# Nanobody variants against nitrogen regulatory protein P-II 1

The binder covers a surface of bacterial nitrogen regulatory protein P-II 1 where a helix lies alongside beta strands and a short loop. Leucines, valines and prolines make much of this patch nonpolar, with glutamates set among them.

Target sequence: MKEIKAIIRPAKLLEVTEELHAIDGLPGVTVSEIKGFGKSRAQNAQDKIVYEMVELVPRIQLEVVVDEDMVEKVVSVIRKHAHTGTAGDGKIFVSTVDDIIKIRTNERGRAAI

Starting nanobody: EVQLVESGGGLVQAGGSLRLFCAASGFSISSYIMAWLRQAPGKRREWVAMIFVEGSTLYADSVKDRFTISRDNAKNTVSLQMNSLKPEDTAIYFCAAIAANAPLGAPLNLHWGQGTQVTVSS

Numbering is sequential along each chain and follows no antibody scheme. All structures are predicted, and the outcomes are computed from them rather than measured.

At the start, the binder's framework meets the target helix: L37 and W112 touch target L14, W47 touches target A11, and R45 forms a salt bridge with target E18. The CDR2 loop covers target P10, L13, E33, P58 and I60, while CDR3 reaches across the helix, loop and strands.

## 1. F52->K

With F52->K, the design scores far below the start. In CDR2, F52 rests against target E33 and I60, whereas the lysine variant cannot be placed reliably on the target. Lysine could in principle pair with the glutamate, but that apparently does not replace the ring's broad nonpolar face. F52 stays.

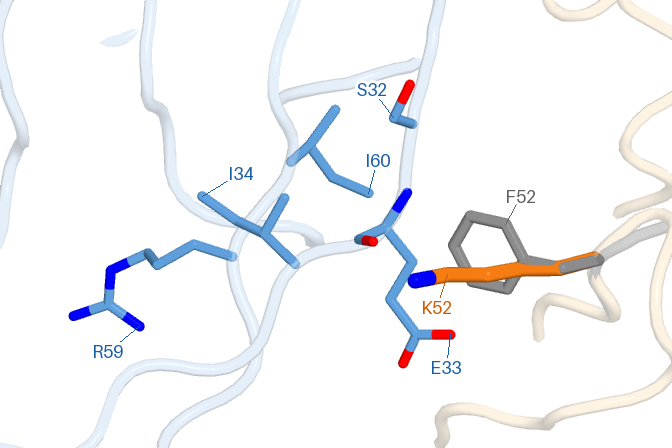
F52->K laid onto the earlier pose near target E33 and I60, with the old side chain gray, the new one orange and target residues blue. These views use one predicted model apiece and draw its polar contacts as dashes; some don't hold up in repeat predictions, and the text doesn't count them.

## 2. I98->V

I98->V outperforms the start in silico and becomes the running best. In CDR3, isoleucine touches target L13 and L14, and valine keeps the L14 contact. Meanwhile, binder A96 gains contact with target L14, and binder W112 with target E18. Removing one carbon may let these neighbours settle closer to the helix.

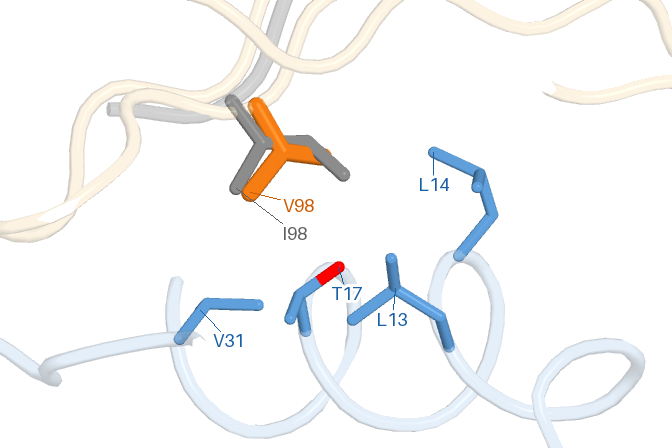
I98->V with target L13, L14, T17 and V31.

## 3. L58->I

L58->I leaves predicted affinity about level with the running best and is not kept. This CDR2 leucine spans target P10 and P58, while isoleucine reaches only P10. Contact with the second proline seems dispensable when the side chain remains similar in size and nonpolar.

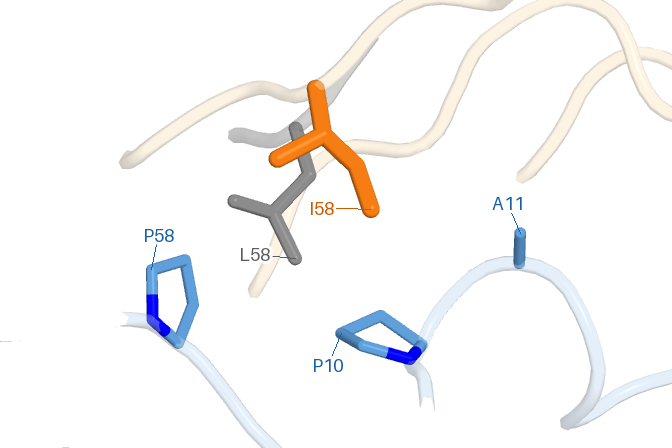
L58->I with target P10, A11 and P58.

## 4. A96->I

After A96->I, predicted affinity is lower than for the running best. Alanine, at the base of CDR3, sits against target L14. Isoleucine only grazes that leucine, and binder W112 loses its contact with it too. The branched side chain probably disturbs a close fit, and alanine is retained.

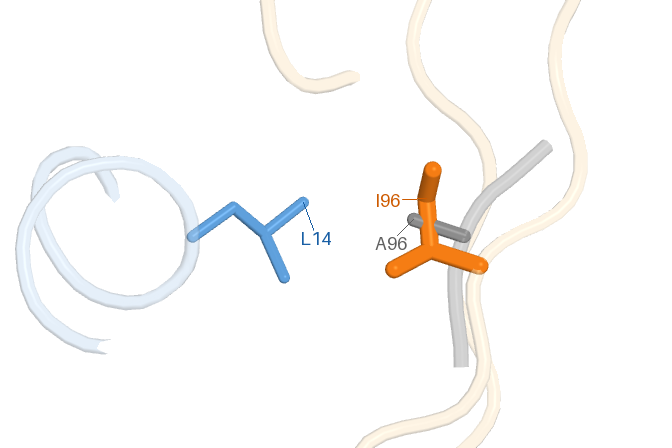
A96->I beside target L14.

## 5. M50->F

M50->F underperforms the running best in silico and is dropped. The CDR2 methionine touches target P10 and L13. Phenylalanine adds target L14, and binder L108 gains target L20, but binder I33 loses target L13 and binder A96 loses target L14. A rigid ring may displace neighbours that flexible methionine accommodates.

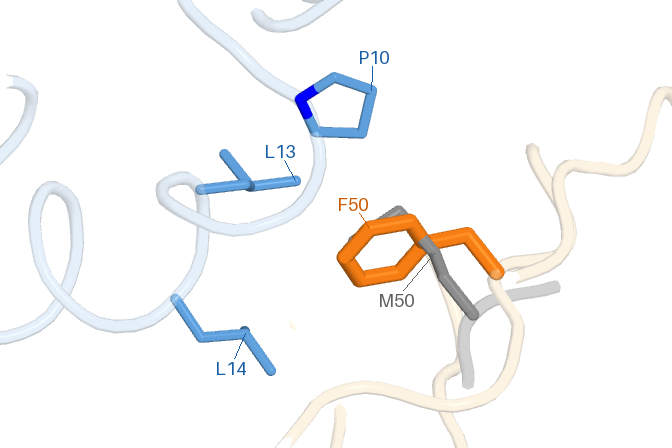
M50->F with target P10, L13 and L14.

## 6. G105->L

G105->L scores about the same as the running best, so glycine remains. This CDR3 glycine skims target P27, G28 and I113, whereas leucine lies against target V65. The new nonpolar contact brings no evident net benefit.

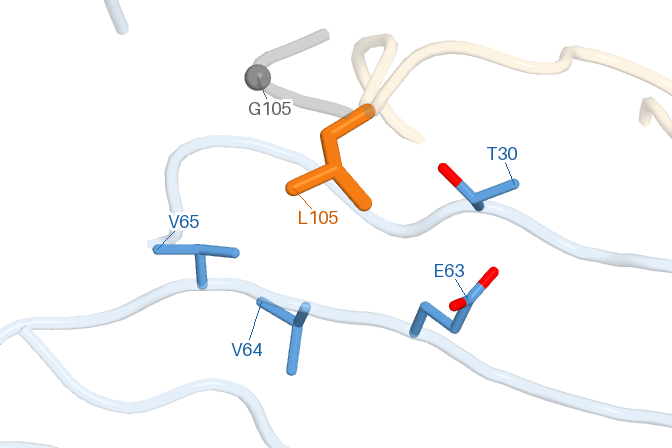
G105->L near target T30, E63, V64 and V65, with the old binder laid onto the new pose.

## 7. N101->R

The N101->R variant scores below the running best and is set aside. In CDR3, asparagine lightly brushes target T30, V31 and S32, while arginine leans on T30 alone. A compact polar residue may suit this strand better than a long charged one, though the contacts do not settle the cause.

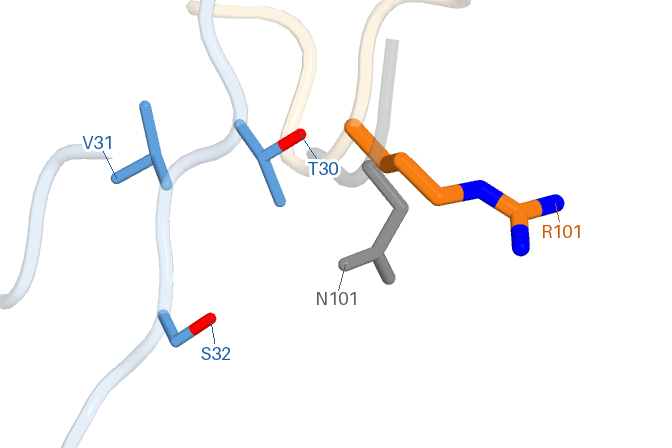
N101->R along target T30, V31 and S32.

## 8. E54->R

E54->R makes little difference to predicted affinity and is not carried forward. The CDR2 glutamate lies close to target E33, putting two negative charges together. Arginine removes that pairing but finds no stable partner, so reversing the charge does not by itself create a salt bridge.

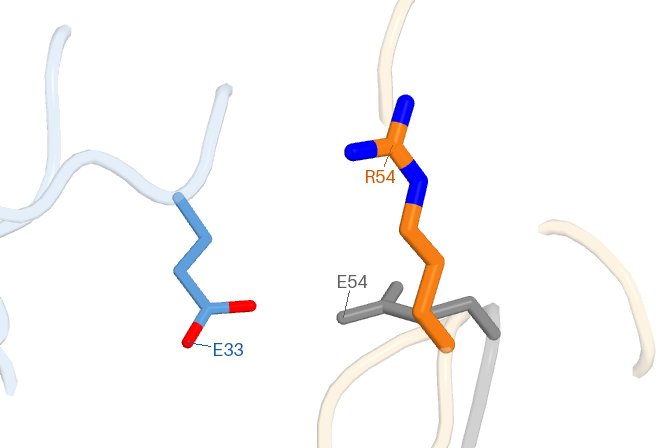
E54->R near target E33.

## 9. L104->S

With L104->S, the design ties roughly with the running best in silico, and leucine stays. In the running best, this CDR3 residue only grazes a patch including target T30, E63 and V65. Serine makes no consistent contact, suggesting that little depends on the leucine side chain.

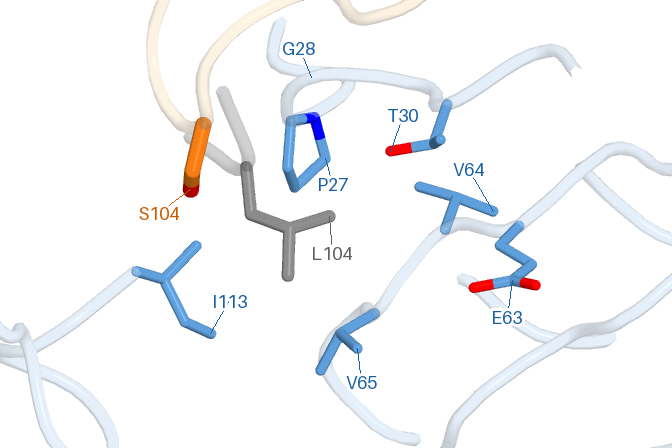
L104->S near target G28, T30, E63 and V65.

## 10. F52->K

This step repeats F52->K, now alongside V98, and predicted affinity is far lower than for the running best. Phenylalanine contacts target E33 and I60, while lysine again yields no trustworthy model of the complex. The ring appears important in both backgrounds and is retained.

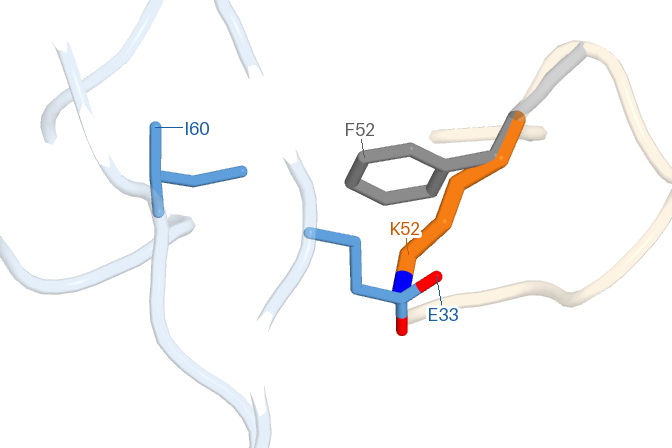
F52->K laid onto the earlier pose beside target E33 and I60.

## 11. L58->W

L58->W scores below the running best and is discarded. Leucine touches target P10 and P58, but tryptophan holds only P58. Since isoleucine keeps P10 at no clear cost in step 3, that proline may be the more important partner here, although tryptophan's bulk could also be responsible.

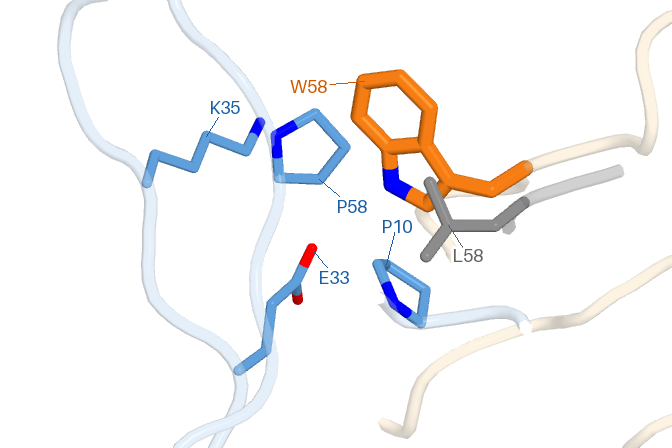
L58->W with target P10, E33, K35 and P58.

## 12. F52->W

For F52->W, predicted affinity is lower, leaving the running best unchanged. Tryptophan still lies against target E33 and adds a hydrogen bond to it, but loses target I60. Together with the lysine results, this suggests that phenylalanine's nonpolar fit matters more than a polar partner for the glutamate.

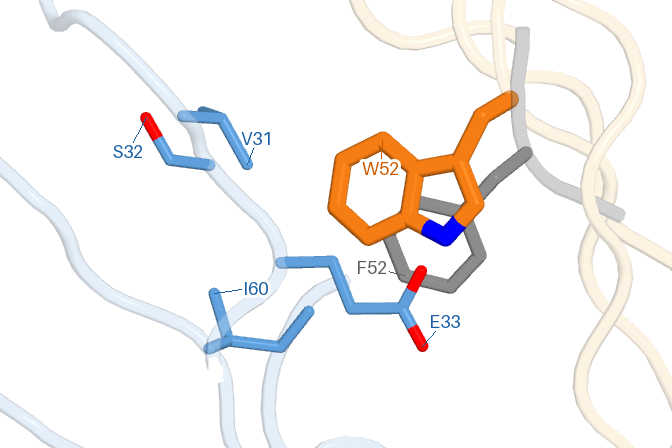
F52->W with target V31, S32, E33 and I60.

## 13. L110->Y

L110->Y underperforms the running best in silico and is not adopted. The CDR3 leucine rests against target E18. Tyrosine touches both E18 and target H21, but binder W112 loses its E18 contact. The larger ring may gain its reach at a neighbour's expense.

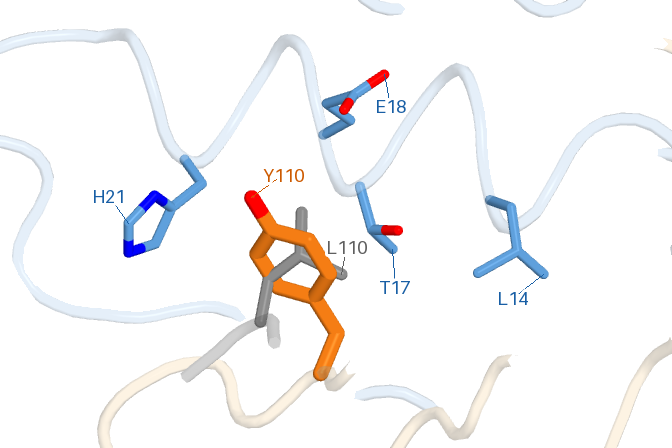
L110->Y with target L14, T17, E18 and H21.

## 14. G105->D

G105->D scores on a par with the running best, which keeps its glycine. Faint contacts with target P27, G28 and I113 give way to a glancing one with target K102. With both leucine and aspartate tolerated, this position appears to contribute little.

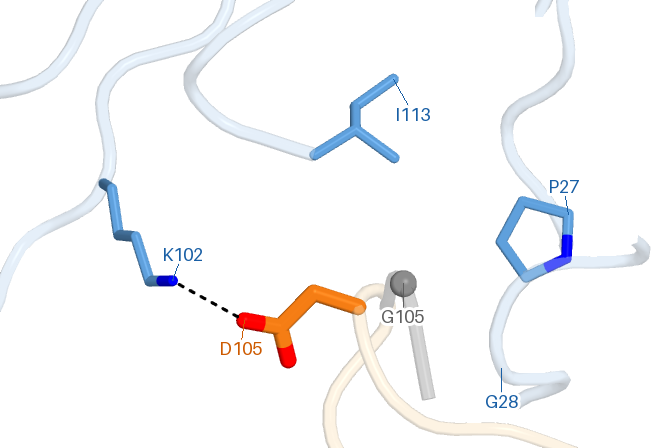
G105->D near target P27, G28, K102 and I113.

## 15. A96->L

A96->L scores below the running best, so alanine stays. Leucine preserves the contact with target L14, but binder W112 loses target L14 and binder L110 loses target E18. Both larger residues tried here cost W112 the same contact, which points to limited room.

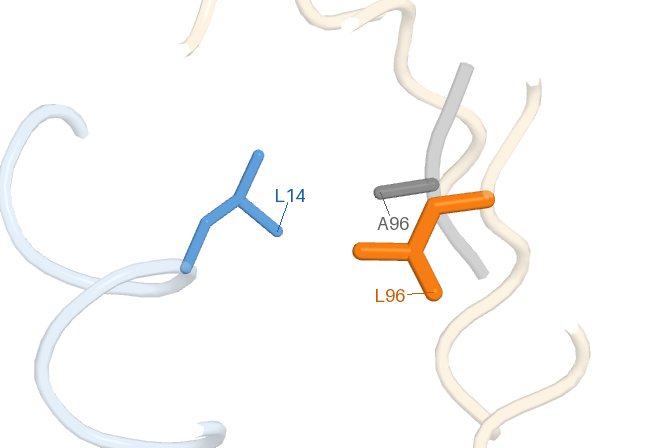
A96->L beside target L14.

## 16. E54->S

With E54->S, predicted affinity is higher, and the edit joins V98 in the running best. Serine replaces the like-charge approach to target E33 with a hydrogen bond. Because arginine also removes the negative charge without a gain, the benefit probably depends on serine's small size or well-placed hydroxyl.

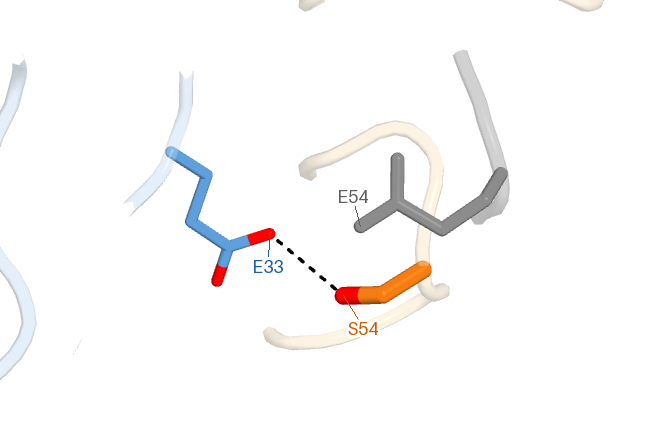
E54->S beside target E33.

## 17. S56->I

S56->I scores above the running best and is carried forward. In the running best, this CDR2 serine only brushes target E33 and K35, whereas isoleucine nestles against target P58. Binder I33 and V53 gain contact with target E33, including a backbone hydrogen bond from V53, while binder N101 loses a hydrogen bond to target S32. Nonpolar contact with the proline may help seat the whole loop.

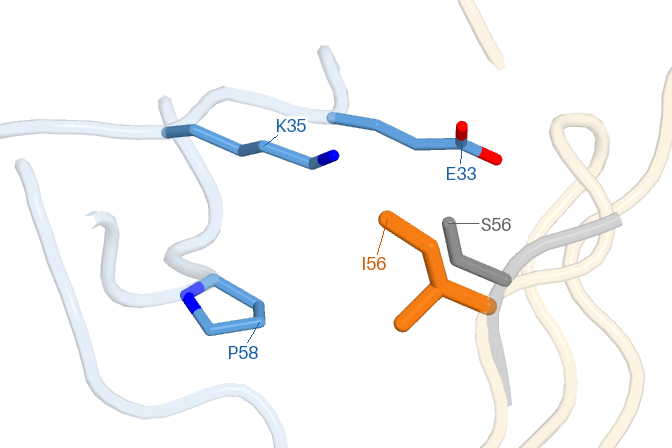
S56->I with target E33, K35 and P58.

## What the predictions favor

The best design overall combines I98->V, E54->S and S56->I. It scores far above the start, and its interface is predicted with confidence.

Final nanobody: EVQLVESGGGLVQAGGSLRLFCAASGFSISSYIMAWLRQAPGKRREWVAMIFVSGITLYADSVKDRFTISRDNAKNTVSLQMNSLKPEDTAIYFCAAVAANAPLGAPLNLHWGQGTQVTVSS

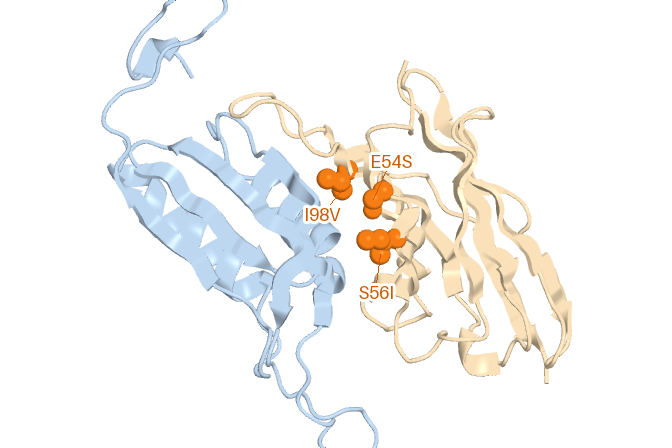
The final complex, with the target pale blue, the binder pale orange and the side chains from I98->V, E54->S and S56->I as orange spheres.

Along the target helix, the predictions favor closely fitted nonpolar side chains. Binder A35, L37, A96, V98 and W112 surround target L14, with small residues preferred at 96 and 98. Flexible binder M50 covers target P10 and L13, while binder R45, L110 and W112 meet target E18. The framework contacts appear in the models but are not tested by edits.

Over the strands, the favored binder has phenylalanine at 52 against target E33 and I60, a small hydrogen-bonding residue at 54 beside target E33, and aliphatic residues at 56 and 58 against the target prolines. Asparagine is preferred to arginine at binder position 101, while 104 and 105 tolerate the changes tried.

The predictions argue most strongly against lysine at binder position 52. They also disfavor extra bulk at 50, 52, 58, 96 and 110, where larger side chains cost existing contacts even when they add new ones.